Designing a nanobody against a helix-turn-helix DNA binding domain protein

Target, a helix-turn-helix DNA binding domain protein from unclassified Caudoviricetes: MTGESVITDEQLDEWEAQNVHRGNKAAAPILRELTPEQRTVAVAEAHTRMNLSAGWNYSGAVWQAVQDLKAGRTPCLDAAADYRKRENERTGR

Starting nanobody, numbered sequentially from its first residue: QVQLVESGGGSVQAGGSLRLSCAASGSTSSILTIGWYRQAPGKQRELVAAILVFGLTEYADFVKGRFTISRDNAKNTVYLQMNSLKPEDTAVYYCKALAPDEEDEDIDEDYWGQGTQVTVSS

In silico complex, binder last:
């Protein structure tokens, strides 16, 4: 159980400096468009997208999450939550 | 390229505990996420727990605080502590890492371990 915290500019700088892979590094400037609180949501949305479908690279999934958050949406997190709701109704009622 | 080796599976009675280990080797500095999935007979493979970038963690709802994922950075090893095990937790548990392909860095690839069997008897 990890306490959710914000992702700060300093954490982005450290992550970017320590990662040698160009694709991984590219996610940092994309996340800088968001507030620290929004970055945590975007990372969760991007990870969920990559779990739900193939064909995404990480920076692409992060970019899409940022666009979706700017539009007030988290479609992949919403889909994961809806699946859990249906499973709870099937097994826990 | 990333290689993953799971260990720690076995048979236990309901209510028991197991600790799974996933040792990562190869290009481990490029790993974006690493976590555990499981597949029971006749069911789809499903997420159990994962460690994301920036130290974020994610758990499936069915875990409900019974499992804890952790990492030992010095050993490049990820653990799944499984407590209060139930018969429905019986499955093959797989470690998965998401990391860029070595030949085409614009592609991220899933690297899977071979799986370790967990059997929980009533």
């Amino acid at each position: 159980m990890t306490g959710e915290s914000v992702i700060t500019d300093e954490q982005l700088d450290e992550w970017e400096a320590q990662n040698v892979h160009r694709g991984n590094k590219a996610a940092a400037p994309i996340l800088r468009e968001l507030t620290p609180e929004q970055r945590t949501v975007a990372v969760a949305e991007a990870h969920t997208r990559m779990n739900l479908s193939a064909g995404w690279n990480y920076s692409g999934a992060v970019w899409q999450a940022v666009q979706d958050l700017k539009a007030g949406r988290t479609p992949c997190l919403d889909a994961a939550a809806d699946y859990r709701k249906r499973e709870n109704e099937r097994t826990g009622r | 390229q990333v290689q993953l080796v799971e260990s720690g599976g076995g048979s236990v009675q309901a209510g028991g505990s197991l600790r799974l280990s996933c040792a990562a080797s190869g290009s481990t500095s490029s790993i974006l996420t690493i976590g555990w999935y499981r597949q029971a007979p006749g069911k789809q493979r499903e997420l159990v727990a994962a460690i994301l970038v920036f130290g974020l963690t994610e758990y499936a709802d069915f875990v409900k605080g019974r499992f804890t994922i952790s990492r030992d950075n010095a050993k490049n090893t990820v653990y799944l502590q499984m407590n209060s095990l139930k018969p429905e937790d019986t499955a093959v548990y797989y470690c998965k890492a998401l990391a860029p392909d070595e030949e085409d860095e614009d592609i991220d690839e899933d690297y899977w371990g071979q799986g370790t069997q967990v059997t929980v008897s009533s």

Every structure and every outcome described here is computed by a model, and none of it has been measured in an experiment.

The first candidate carries D108Y, a substitution in CDR3 of the starting nanobody. The binder's Asp108 lies against the target's Met50 and Asn57, and its side chain hydrogen-bonds to the backbone of the target's Tyr58. Tyrosine gives up the negative charge and brings a large aromatic ring with a hydroxyl. Does D108Y undermine what the starting design is predicted to do well against the target?

Result: No, it builds on it, and the predicted gain is large. D108Y becomes the running best. In the model, Tyr108 reaches the target's His21, Met50, Asn57 and Tyr58 and hydrogen-bonds to Asn24. Nearby, the binder's Leu32 gains contact with the target's Trp15 and Met50. There are losses too: Tyr37 no longer bonds to Asn51, Glu58 no longer bonds to His47, and Leu52 leaves Val43. The likely reason for the net gain is that a big aromatic side chain covers more of this surface than a small acid can.

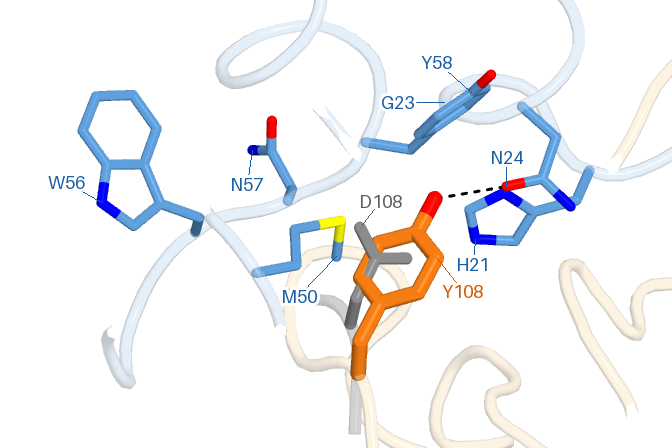
Close-up of D108Y, with the binder's old side chain in gray, the new one in orange, and target residues including Asn24, Met50, Asn57 and Tyr58 in blue. Dashes in these pictures mark polar contacts in a single prediction; only those that persist from model to model count as bonds in the text.

The next candidate carries L98P, also in CDR3. In the running best, the binder's Leu98 rests against the target's Met50, one greasy side chain on another. Proline is also nonpolar, but it is smaller and its ring makes the backbone rigid. Does L98P hurt the binder's predicted binding?

Result: Yes, it is predicted to hurt binding badly, so the running best stays as it was. The model cannot place Pro98 with confidence, so there are no new contacts to read. A plausible reason is that the rigid proline disturbs the loop while offering less side chain to cover Met50.

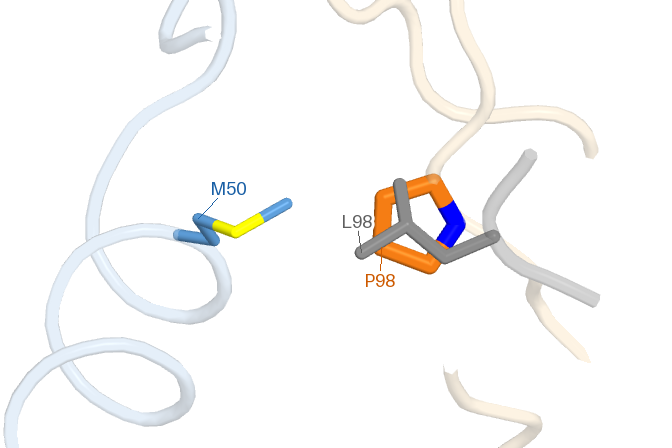
Close-up of L98P beside the target's Met50.

Now CDR1, with T33S. The binder's Thr33 sits against the target's His47. Serine keeps the hydroxyl but drops a methyl group, so this is a very small trim. Is the binder improved by T33S, as far as the model can tell?

Result: It appears so. The predicted gain is plain, and T33S joins D108Y in the running best. Ser33 still touches His47 and now hydrogen-bonds to it as well. Elsewhere, the binder's Lys96 gains a hydrogen bond to the target's Asn51, while Leu32 loses Trp15 and Asn24, and Val53 loses Val43. The smaller side chain may simply let the hydroxyl approach His47 more easily.

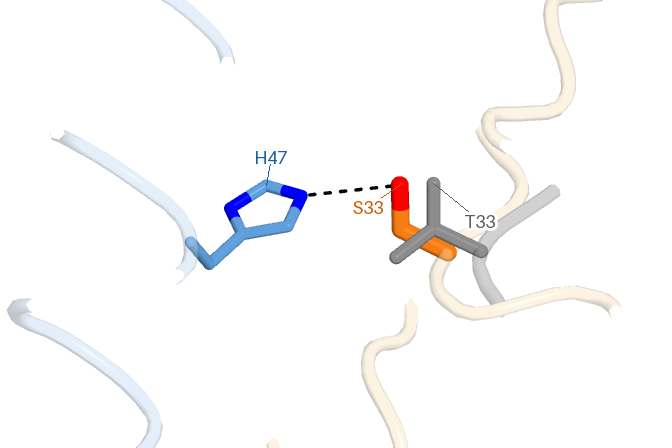
Close-up of T33S beside the target's His47.

Back in CDR3, the next candidate carries P100H. The binder's Pro100 lies against the target's His21. Histidine is larger, polar and aromatic, and would set one histidine beside another. Is the P100H variant predicted to bind the target more strongly?

Result: No, it is predicted to bind far more weakly, and the running best is unchanged. His100 still rests against His21, and the binder's Val53 even regains the target's Val43. What disappears is the hydrogen bond from the backbone of the binder's Ser30 to the target's Asn24. That loss may contribute, but the contacts do not explain so large a drop.

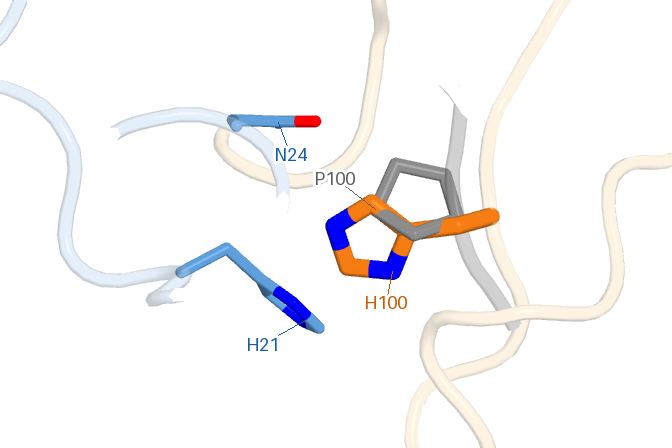
Close-up of P100H with the target's His21 and Asn24.

At the edge of CDR2, the next candidate carries Y59R. The binder's Tyr59 makes only marginal contact with the target's Met1. Arginine trades an aromatic ring for a long, positively charged chain. Would you say the Y59R variant is predicted to bind the target less or more avidly than the running best?

Result: Equally avidly, or about so, by the prediction. The substitution is not carried forward. Arg59 finds no lasting contact with the target. Since the tyrosine was doing little there, there was probably little to lose.

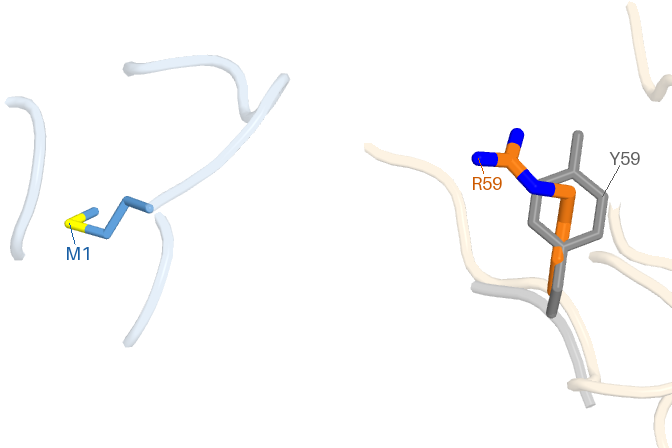
Close-up of Y59R with the target's Met1.

The next candidate carries D106A in CDR3. In the running best, the binder's Asp106 only grazes the target's Asn57. Alanine removes the charge and most of the side chain. If you tried D106A in the binder, what outcome for predicted binding would you anticipate?

Result: Essentially no change is predicted, and the running best keeps its aspartate. Ala106 grazes Asn57 just as lightly. The acid side chain seems to contribute little at this position, which fits its slight contact.

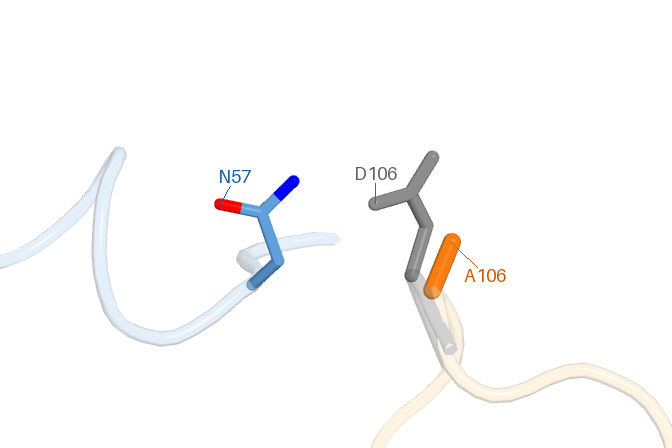
Close-up of D106A with the target's Asn57.

In CDR1, the next candidate carries S30R. The binder's Ser30 hydrogen-bonds to the target's Asn24 through its backbone, so the bond need not depend on the side chain. Arginine adds length and a positive charge. Does S30R undermine what the running best is predicted to do well against the target?

Result: Yes, it undermines it; binding is predicted to be worse, and the substitution is dropped. Arg30 keeps the backbone bond to Asn24 and adds contact with the target's His21. The binder's Leu32 also regains Asn24, but Ser33 loses both its hydrogen bond and its contact with His47. The much bulkier side chain may be hard to accommodate here without disturbing its neighbors.

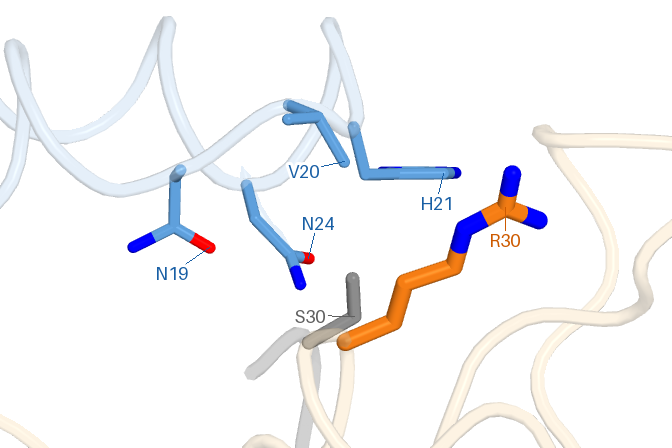
Close-up of S30R with the target's Asn19, Val20, His21 and Asn24.

The next candidate carries E105N in CDR3. The binder's Glu105 looks busy: its backbone hydrogen-bonds to the target's His21, it lies against that same residue, and its acid forms a salt bridge with the target's Arg22. Asparagine is shorter and uncharged. Does E105N hurt the binder's predicted binding?

Result: No, predicted binding is essentially unchanged, and the running best stays in place. Asn105 still touches His21 and makes a hydrogen bond to it with its side chain, but the salt bridge to Arg22 is gone. This suggests that the salt bridge adds little overall, or that the new bond makes up for it.

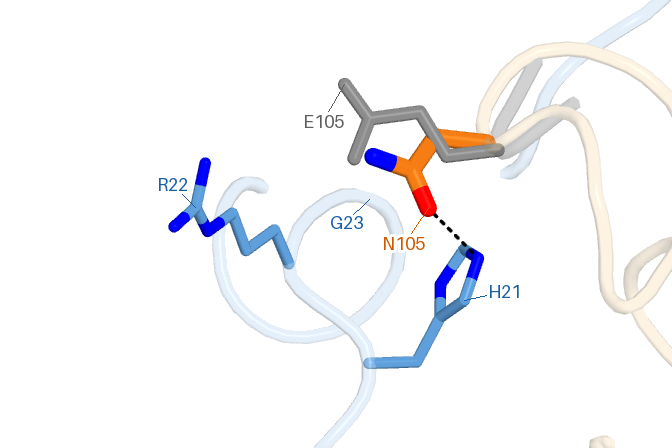
Close-up of E105N with the target's His21, Arg22 and Gly23.

Position 108 returns with Y108N. In the running best, the binder's Tyr108 hydrogen-bonds to the target's Asn24 and covers Met50, Asn57 and Tyr58. Asparagine can still form hydrogen bonds, but it is small and has no ring. Is the binder improved by Y108N, according to the model?

Result: It appears not; predicted binding worsens greatly, and Tyr108 stays. Asn108 turns to the target's Trp56 instead, bonding to its backbone through both its own backbone and its side chain. The binder's Leu32 gains Asn24 and Ile107 gains Gly55, but Ser33 loses His47. The new hydrogen bonds probably cannot replace the broad contact of the aromatic ring.

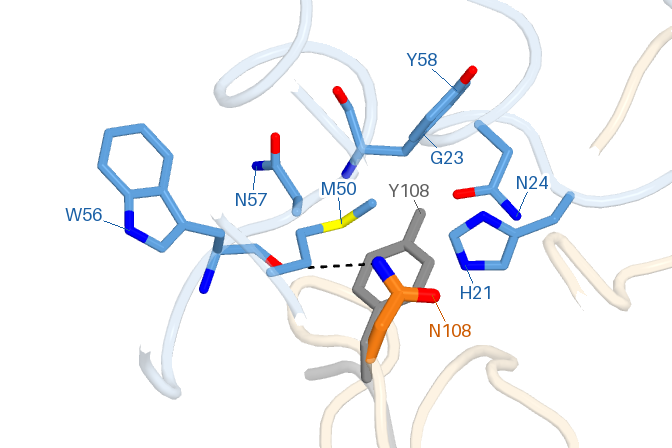
Close-up of Y108N with target residues including Asn24, Met50, Trp56, Asn57 and Tyr58.

A finer test of the same residue is Y108F. Phenylalanine keeps the ring of the binder's Tyr108 and removes only the hydroxyl, in a place where the tyrosine both bonds to the target's Asn24 and covers Met50, Asn57 and Tyr58. Is the Y108F variant predicted to bind the target more strongly?

Result: No, it is predicted to bind far more weakly, and the running best is kept. Phe108 still covers Met50, Asn57 and Tyr58, and touches His21 too, but the hydrogen bond to Asn24 is lost. Because the hydroxyl is the only thing removed, it is probably important here; the ring alone does not seem to be enough.

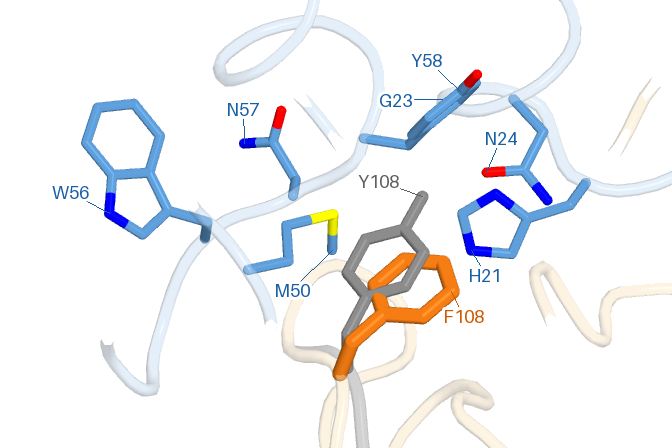
Close-up of Y108F with target residues including His21, Asn24, Met50, Asn57 and Tyr58.

The next candidate carries L32R in CDR1. The binder's Leu32 nestles against the target's Met50 and Tyr58. Arginine is longer and puts a positive charge where there was a greasy side chain. Is the L32R variant predicted to bind less or more avidly than the running best?

Result: Less avidly, and by a large predicted margin, so Leu32 remains. The model gives no trustworthy placement for Arg32, so its contacts cannot be described. The likely trouble is a charged group in a spot that suits a nonpolar one.

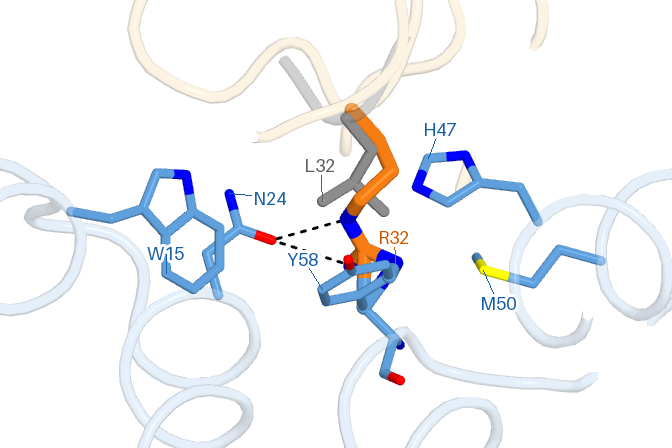
Close-up of L32R with target residues including Asn24, Met50 and Tyr58.

Position 108 comes up again with Y108H. The binder's Tyr108 still has its bond to the target's Asn24 and its contacts with Met50, Asn57 and Tyr58. Histidine is aromatic and can also hydrogen-bond, though its ring is smaller and more polar. If you tried Y108H, what outcome for predicted binding would you anticipate?

Result: A decline is predicted, plain but not as severe as with asparagine or phenylalanine, and the running best stands. His108 keeps the bond to Asn24 and touches the same three residues, while the binder's Leu32 gains Asn24 and Ile107 gains Gly55. The list of contacts therefore does not explain the decline. The smaller ring may fill the space less well.

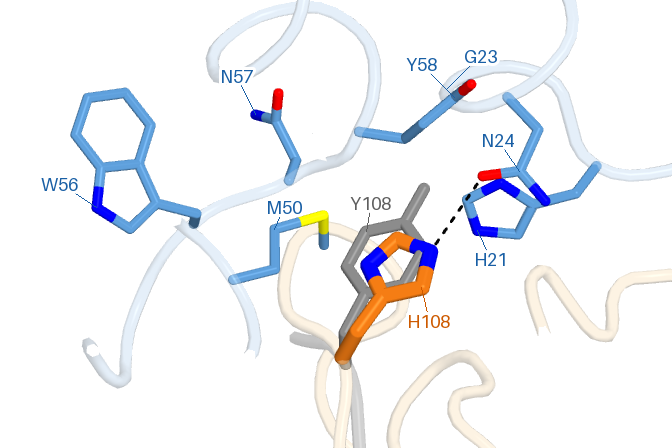
Close-up of Y108H with target residues including Asn24, Met50, Asn57 and Tyr58.

In CDR2, the next candidate carries E58L. The binder's Glu58 has only light contact with the target's His47 and Thr48. Leucine is similar in length but nonpolar and uncharged. Does E58L undermine what the running best is predicted to do well?

Result: Yes, it undermines it; predicted binding is worse, and Glu58 is retained. Leu58 makes similarly light contact with Ala44 and His47. Farther away, the binder's Glu46 loses its salt bridge with the target's Arg93, although Arg38 also no longer sits close to that like-charged residue. Losing the negative charge at position 58 may be part of the cost.

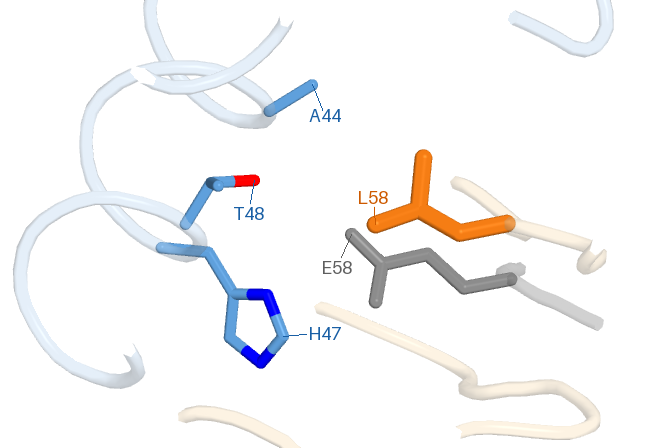
Close-up of E58L with the target's Ala44, His47 and Thr48.

The next candidate carries S30M, a second substitution for the binder's Ser30, whose backbone bonds to the target's Asn24. Methionine is long like arginine, but nonpolar and uncharged. Does S30M hurt the binder's predicted binding?

Result: Yes, it is predicted to hurt binding, and Ser30 stays. Met30 keeps the backbone bond and adds contact with the target's Val20 and His21, yet the added contact brings no predicted benefit. With a charged and an uncharged side chain both predicted to be worse, size is the likelier problem.

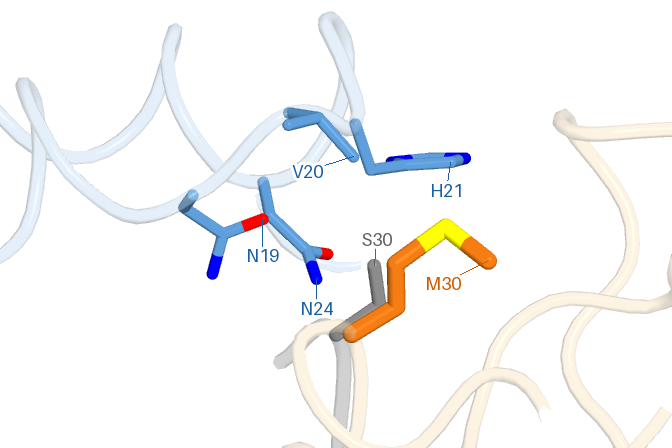
Close-up of S30M with the target's Asn19, Val20, His21 and Asn24.

Position 58 returns with E58R. The binder's Glu58 lightly touches the target's His47 and Thr48, and arginine reverses its charge. Is the binder improved by E58R in the model's judgment?

Result: It appears not; predicted binding worsens, and the running best is unchanged. Arg58 does gain a hydrogen bond to Thr48, but this does not rescue it. As with leucine, the negative charge is gone, which may be what matters.

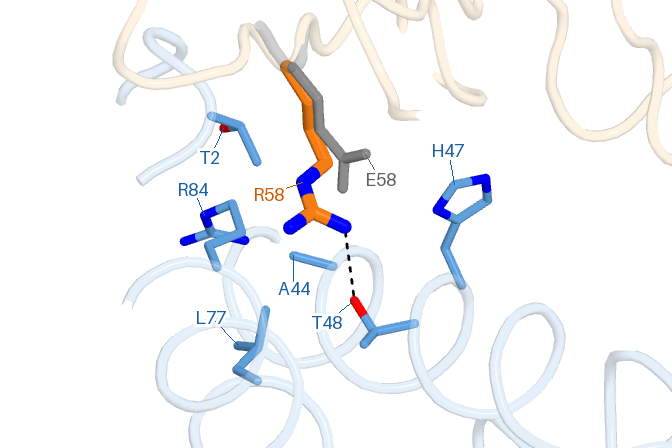
Close-up of E58R with target residues including Ala44, His47, Thr48 and Arg84.

The next candidate carries E105Y. The binder's Glu105 has its backbone bond to the target's His21, its contact with that residue and its salt bridge with Arg22. Tyrosine replaces the acid with a large aromatic ring. Is the E105Y variant predicted to bind the target more strongly?

Result: No, it appears comparable by the prediction, so the running best is kept. Tyr105 lies against both His21 and Arg22, while the backbone bond and the salt bridge are lost. The new contact may roughly balance what is given up.

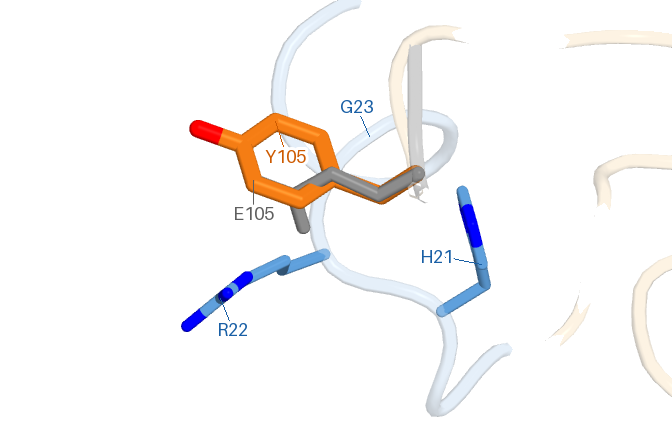
Close-up of E105Y with the target's His21, Arg22 and Gly23.

The overall best is the starting nanobody with D108Y/T33S, predicted to be far better than the start: QVQLVESGGGSVQAGGSLRLSCAASGSTSSILSIGWYRQAPGKQRELVAAILVFGLTEYADFVKGRFTISRDNAKNTVYLQMNSLKPEDTAVYYCKALAPDEEDEDIYEDYWGQGTQVTVSS

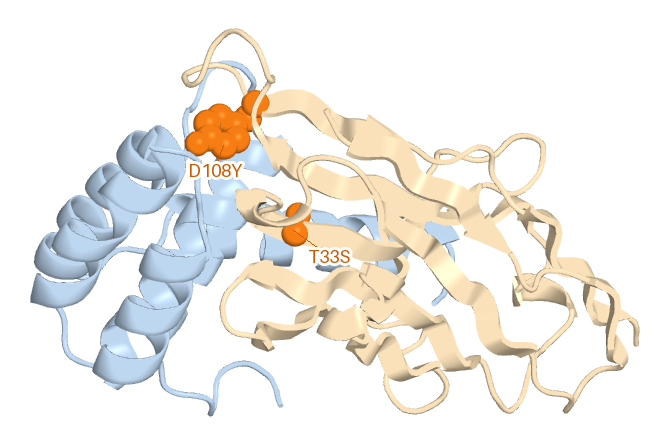
The whole final complex, with the target in pale blue, the binder in pale orange, and the side chains that differ from the start shown as orange spheres.

What, then, does this target want from a binder? At position 108, the predictions favor tyrosine, with both its ring and its hydroxyl: aspartate, asparagine, phenylalanine and histidine all fare worse. At 33, they favor a small hydroxyl side chain facing His47, with serine ahead of threonine. At 32 and 98, they favor leucine near Met50; a charge at 32 and a proline at 98 are best avoided. Proline is favored over histidine at 100, though the reason is unclear. Position 30 favors a small serine over long side chains, even ones that add contacts, and position 58 favors glutamate over leucine or arginine.

Some positions look more forgiving. Glutamate, asparagine and tyrosine are predicted to be about equal at 105, as are tyrosine and arginine at 59, and aspartate and alanine at 106. The binder's Phe54 sits among the target's Ile7, Gln11, Leu12, Trp15, Leu31 and Val43, which suggests a large nonpolar side chain suits that spot, but no substitution tests it. The broader lesson is that a new contact does not guarantee a better predicted binder: it has to be weighed against what the old residue was already doing.